An aspartate on a short loop sat at the centre of this site, touched by both chains of the starting antibody Fv. The target was a PRC-barrel domain containing protein from Halobacteria.

Target sequence: MPRDFMAEDRGKDVLTADGNMVGTIEDIKGSNAHVKPESSLNQSIRSKLGWTSDSEDVYELNHSEVSQISDDEVHIKRNP

Starting Fv: VH: EVQLVQSGAEVKKPGASVKVSCKASGYTFTGYAMHWVRQAPGQGLEWIGYINPSRGRGTYRRKFQGRVTMTADTSTSTVYMELSSLRSEDTAVYYCARFGPDPDDDEYSEYWGQGTLVTVSS VL: DVQVTQSPSSLSASVGDRVTITCRSSQSLLDSSGNNALSWYLHKPGKAPQLLIYEASNRASGVPDRFSGSGSGTDFTLTISSLQPEDFATYYCQQSLLILRTFGQGTKVEIK

Predicted structure:
């Protein structure tokens, strides 16, 4: 349904299905995007997204988790 | 705790516009989108759209695209929903709502404003 | 758009009755984590909608345990095990999987 990730998607906001900000697209690698979590993101939400493991600044977002890519935003299929 | 307080009832004529406010308190205003939902007499609940206050960007149901504009004022923690070209079918109670879990809560929660009656009559 | 359709549109019941309301979605509401993005609301005139059930089966805080939700994918059920006088209201299902939140048309529960 949504198109594949493209390099132009870097810098887009990543939002939940309810429009709540969770992070920003930092890079595109194949069918995945790398997402930098919002610095103020709730730990409960980070846990539900799986963004708590690894000592890293970015996390993978698979295209299959995406509901829509617009000019400024990437919406995921989850409302954590 | 969290509160959403809306502006008072409005009476409008067809063709006019209405601007309803929703003032938020008790949470980080820019951390959550604010949604608008209405209920016309004898009708069900109808989602209108949301605004993300951090970007000032509205997302609207197609039915309302072109007639609704949502804005946010982060200095007062207030969102506004403006609906133009009013018709009698727009007579409804309009609610603002915040969805998503509280920052310190393991359970899902959501909050609704008290509702604003907008009456459109000729 | 995702459509959710409730059944019945209305019903009459007595205090103490078991009430069942169904919701059918035009597409699966399972998200990538295996959770159903389906909520149930109670709505009374003059009051804001009240969340009863989220993720198909989880009761919201403060909701009496006579309210329960079940189902997965496209077919969902709200059950009130023993109807109380305060339960007459209109009930809505709502999907939140996609950007557009979609409410069912509502089920009015009237007490005989």

Every structure and effect described here came from prediction, with nothing measured. Binder residues carry HC or LC for heavy or light chain, and all others belong to the target. Numbering is sequential along each chain.

The first mutant, HC T59N with LC R101K, was expected to hurt badly. LC Arg101 had formed a salt bridge with that central aspartate, Asp18, while HC Thr59 only grazed Glu73. No reliable pose emerged, perhaps because lysine lacked arginine's reach and spread of hydrogen-bond donors.

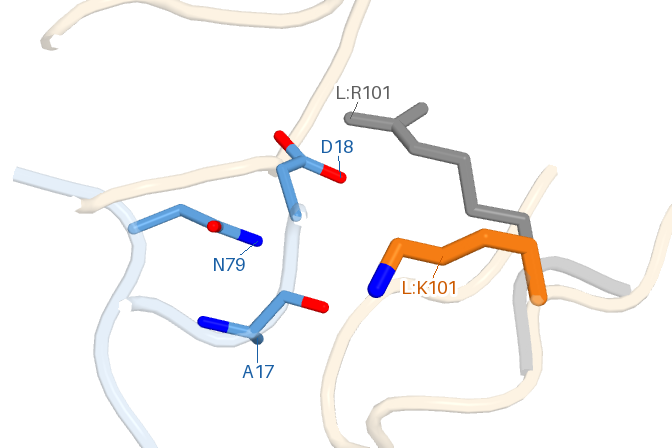
LC R101K on the earlier pose, with the old side chain gray, the new one orange, and target Ala17, Asp18 and Asn79 blue. The close-ups each come from a single predicted structure, whose polar contacts are dashed; the description keeps to bonds found in a majority of the models.

Pairing LC S33N with LC I99T was expected to hurt. LC Ser33's hydrogen bond to Arg78 disappeared, and the smaller threonine kept the isoleucine's contact with His75 but not with Gln68. Packing around Asp18 also thinned.

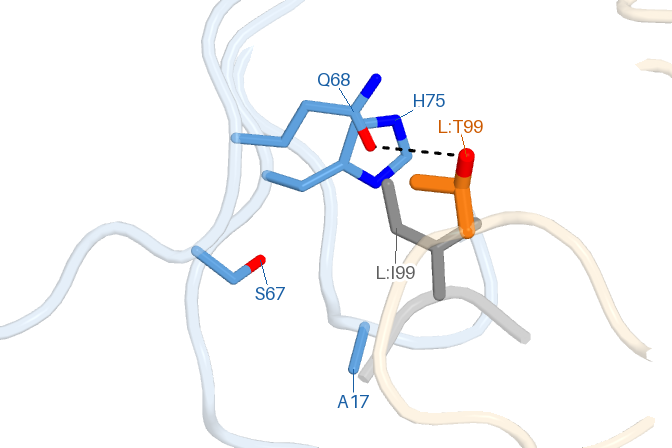
LC I99T beside target Gln68 and His75.

HC A33L and HC Y50N were predicted to do serious harm, leaving no trustworthy pose. The alanine had rested against Gly19, and the tyrosine had covered Asp18 and Gly19 while hydrogen-bonding to His75. Leucine may have crowded the loop, or asparagine may have been too short to replace the ring.

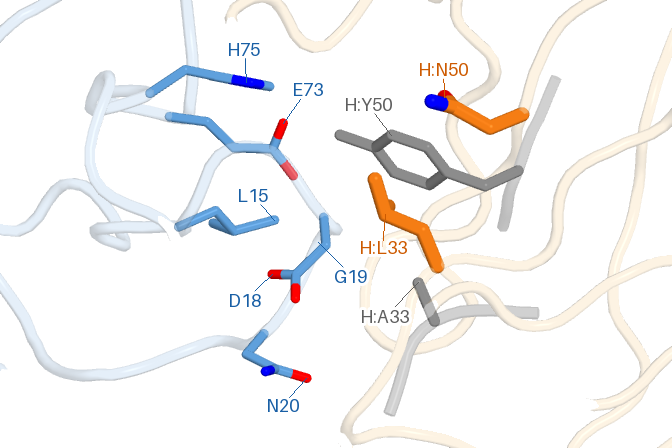
HC Y50N and HC A33L near target Asp18, Gly19 and His75.

With HC G100Y and HC D102G, the expected effect was harmful. The new tyrosine merely brushed the target, and the backbone hydrogen bond from HC Asp102 to Asn42 was lost. The pose shifted, bringing LC Arg101 near the similarly charged Arg78.

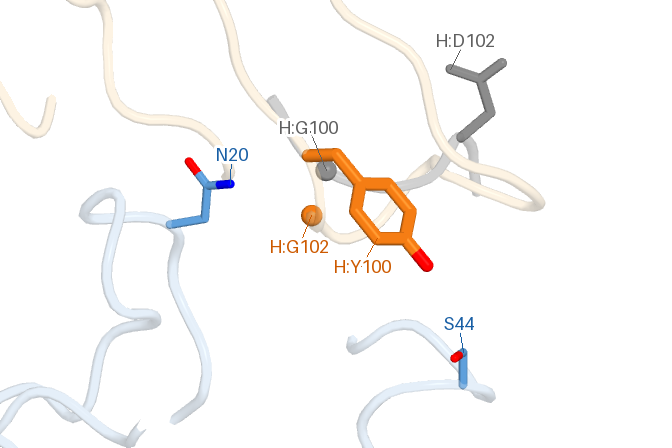
HC G100Y and HC D102G with target Asn20 and Ser44.

HC P101I plus LC S33K was expected to help greatly, and this mutant became the working design. In CDR-H3, the proline had lain against Ile45 and Pro80. In a shifted pose, isoleucine contacted Asn42 and Ile45 and made a backbone hydrogen bond to Asn42, possibly aided by the removal of proline's ring. In CDR-L1, lysine traded serine's bond to Arg78 for a salt bridge with Glu65, plus packing and a hydrogen bond at Pro80. LC Asn35 and LC Glu55 also engaged Asn79. Either mutation could have driven the gain.

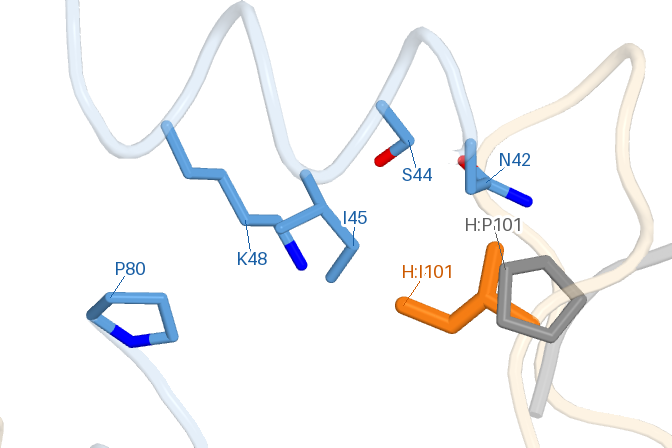
HC P101I among target Asn42, Ile45 and Pro80.

HC Y32Q with the reversion LC K33S was expected to hurt considerably. Glutamine hardly reached Asn20, where the tyrosine had packed, and serine gave up Glu65 and Pro80. The pose moved, and HC Ile101 lost its bond to Asn42.

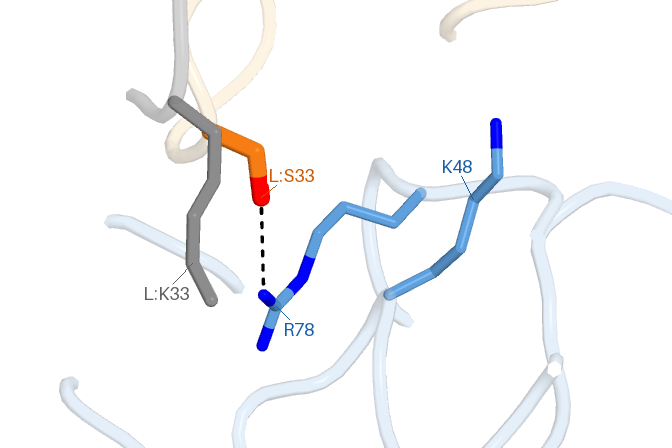
LC K33S near target Lys48 and Arg78, with the old binder laid onto the new pose.

For LC K33N and LC I99S, the prediction was a steep decline. Asparagine settled against Arg78 in place of the lysine's contacts, and the light chain's hold on Asn79 loosened. Serine replaced nonpolar packing at His75 with hydrogen bonds to His75 and the Ala17 backbone, which apparently did not compensate.

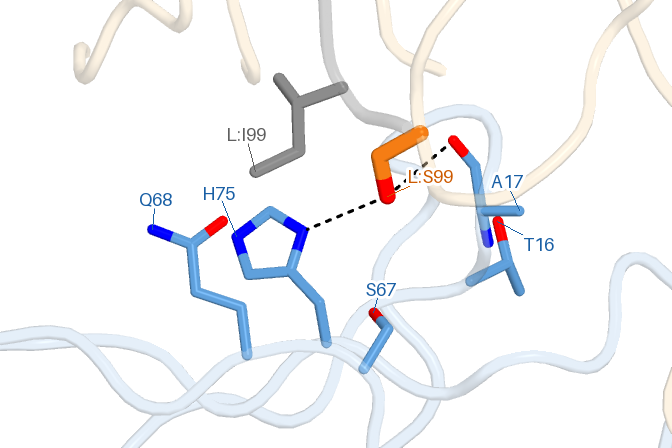
LC I99S beside target Ala17 and His75.

Together, HC D102S, LC S96I and LC R101Y were expected to hurt severely. The first two preserved their backbone bonds to Asn42 and Arg78. Tyrosine still touched and hydrogen-bonded to Asp18 but could not pair with its charge, a plausible cost alongside the loss of LC Lys33's bridge to Glu65.

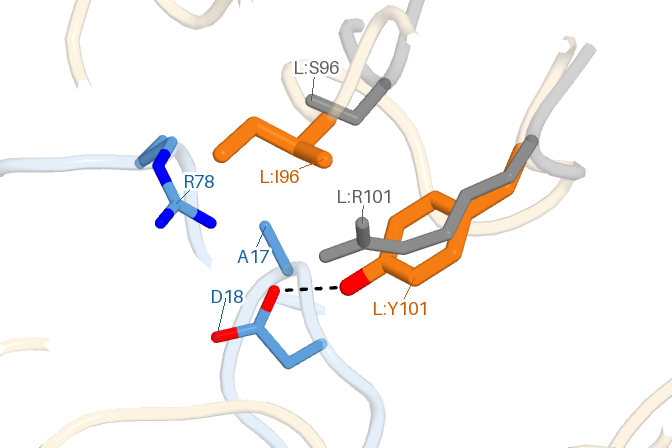
LC R101Y and LC S96I with target Ala17, Asp18 and Arg78.

The mutant carrying HC S54N, HC G100F and HC Y108T was predicted to suffer heavily. All three positions made only glancing contact before and after, so their own contacts explained little. Packing at Asn20 and Asp18 was lost elsewhere, suggesting that a ring in place of glycine may have disturbed CDR-H3.

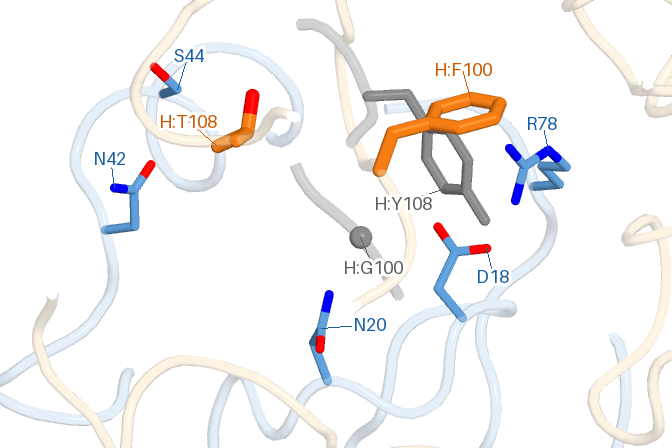
HC G100F and HC Y108T near target Asp18, Asn42, Ser44 and Arg78.

Combining HC F99V, LC E55Y and LC I99L was expected to hurt a great deal. The original residues had held Asp18 and Asn20, Asn79, and His75, respectively. Without a dependable pose, the damage could not be traced to any one of them.

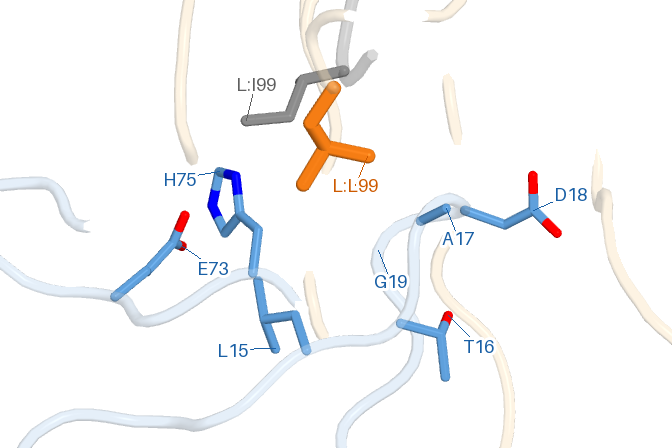
LC I99L with target Leu15, Ala17 and His75.

HC Y32F, HC I101V and HC D106G were expected to hurt. Phenylalanine kept the packing against Asn20, and valine still reached Ile45, though it let go of Asn42. Glycine replaced the aspartate's salt bridge to Lys48 and hydrogen bond to Ser44 with a backbone bond to Lys48, probably a poorer match for that helix.

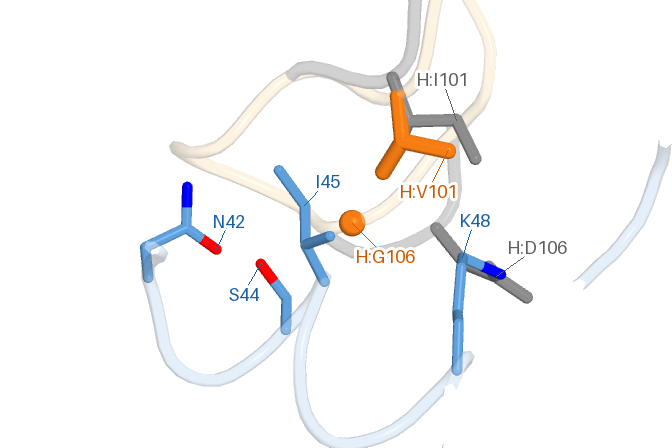
HC I101V and HC D106G beside target Asn42, Ser44, Ile45 and Lys48.

From HC R57H, HC I101F and LC R101K, substantial harm was expected. HC Arg57 had bridged Asp13 and Glu73, whereas the shorter, mostly neutral histidine found no lasting partner. Phenylalanine lost Asn42 and Ile45, and lysine bonded to the Ala17 backbone instead of pairing with Asp18.

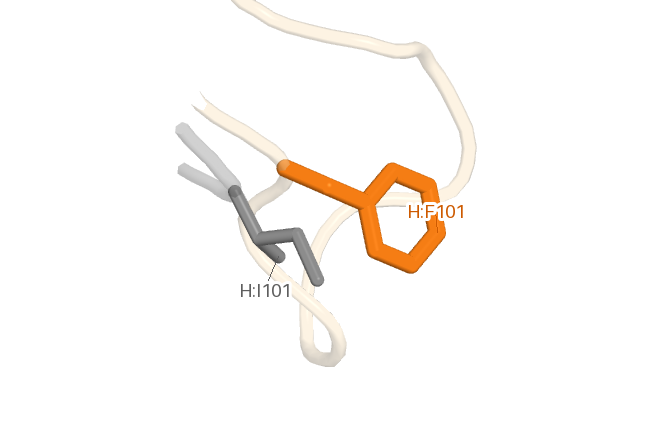
HC I101F, with the old binder laid onto the new pose and no target residue close enough to draw.

HC A33V, HC N52I and HC S54I were expected to help, and all three entered the working design. Valine kept alanine's contact with Gly19, added Leu15, and moved its backbone bond from Asn20 to Gly19. HC Ile52 lay against Leu15 and Glu73 where asparagine had met Met21, while HC Ile54 stayed peripheral. HC Tyr50 also reached Leu15, and HC Thr59 bonded to Glu73. Burying Leu15 among nonpolar side chains plausibly outweighed the losses, which included HC Ile101's bond to Asn42 and LC Lys33's bridge to Glu65.

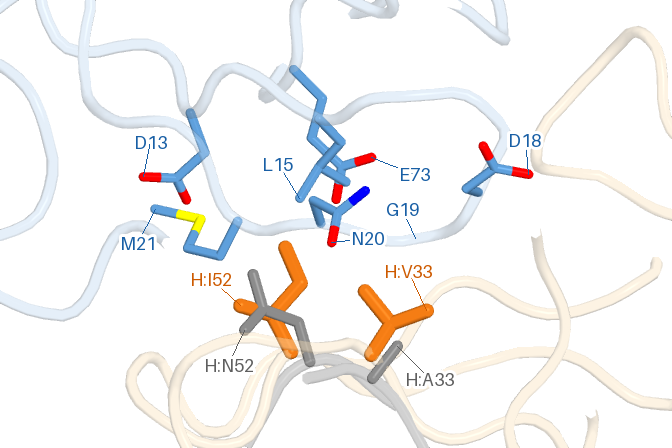
HC N52I and HC A33V around target Leu15, Gly19, Met21 and Glu73.

Adding HC D104G and LC L98N was expected to hurt. The aspartate had hydrogen-bonded to Asn42 and Ser44, but glycine managed only a backbone bond to Ser44. Asparagine sat closer to Ser67 than leucine had, yet elsewhere HC Val33 slipped off Leu15 and backbone bonds to Met21 and Asp18 vanished.

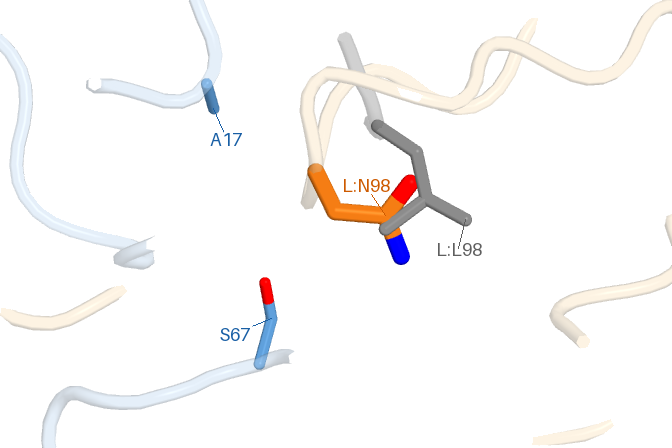
LC L98N near target Ala17 and Ser67.

HC T59D, LC D31K and LC L98E were predicted to hurt sharply, and no convincing pose remained. The threonine had bonded to Glu73, the aspartate had skimmed Arg78 and Asn79, and the leucine had grazed Ala17 and Ser67. Placing an acid by Glu73 and a base by Arg78 may have caused repulsion.

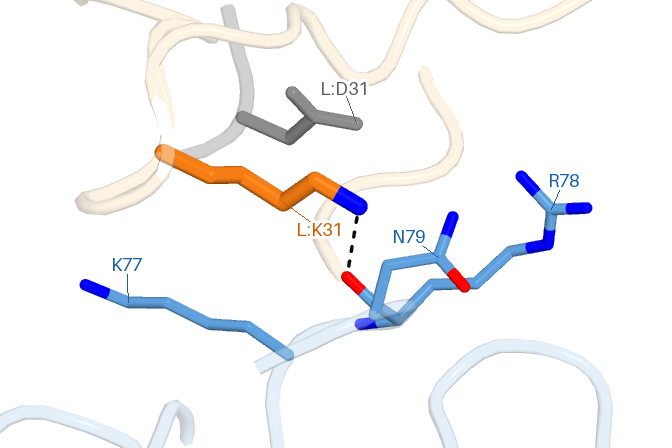
LC D31K with target Lys77, Arg78 and Asn79.

The best design overall carried HC A33V, HC N52I, HC S54I, HC P101I and LC S33K. It had a confidently modelled interface and was predicted to be far better than the start.

Final Fv: VH: EVQLVQSGAEVKKPGASVKVSCKASGYTFTGYVMHWVRQAPGQGLEWIGYIIPIRGRGTYRRKFQGRVTMTADTSTSTVYMELSSLRSEDTAVYYCARFGIDPDDDEYSEYWGQGTLVTVSS VL: DVQVTQSPSSLSASVGDRVTITCRSSQSLLDSKGNNALSWYLHKPGKAPQLLIYEASNRASGVPDRFSGSGSGTDFTLTISSLQPEDFATYYCQQSLLILRTFGQGTKVEIK

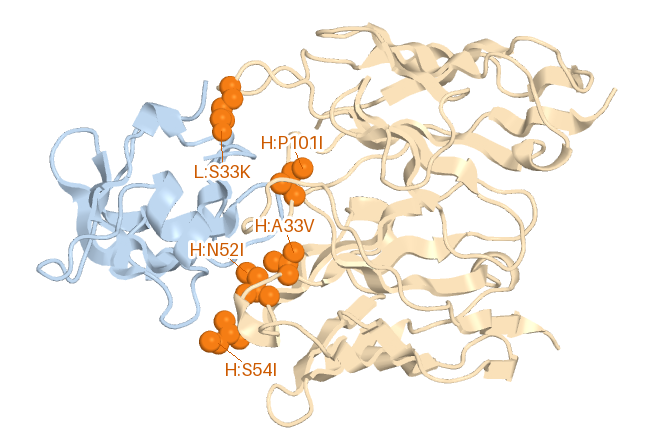
The whole final complex, with the target pale blue, the binder pale orange and the mutated side chains as orange spheres.

The predictions favored a nonpolar cover over Leu15 and the Ala17 to Gly19 loop, built from HC Val33, HC Ile52, HC Ile101 and LC Ile99. Aromatics completed it, with HC Tyr32 against Asn20 and HC Tyr50 on Leu15 while bonding to Glu73 and His75. Around this core they favored complementary charges: HC Arg55 and HC Arg57 facing Asp13, Glu38 and Glu73, HC Asp106 facing Lys48, and LC Glu55 facing Arg78. HC Asp104 supplied polar contacts to Asn42 and Ser44. Lysine at LC 33 and arginine at LC 101 were also preferred, although they ended up at Asn79 and the Ala17 backbone without their earlier salt bridges.

The disfavored mutants put rings at HC 100, glycines in place of the contacting CDR-H3 aspartates, small polar residues at LC 99, or like charges beside Glu73 and Arg78. Because mutations always came in groups, each of these preferences remained an inference.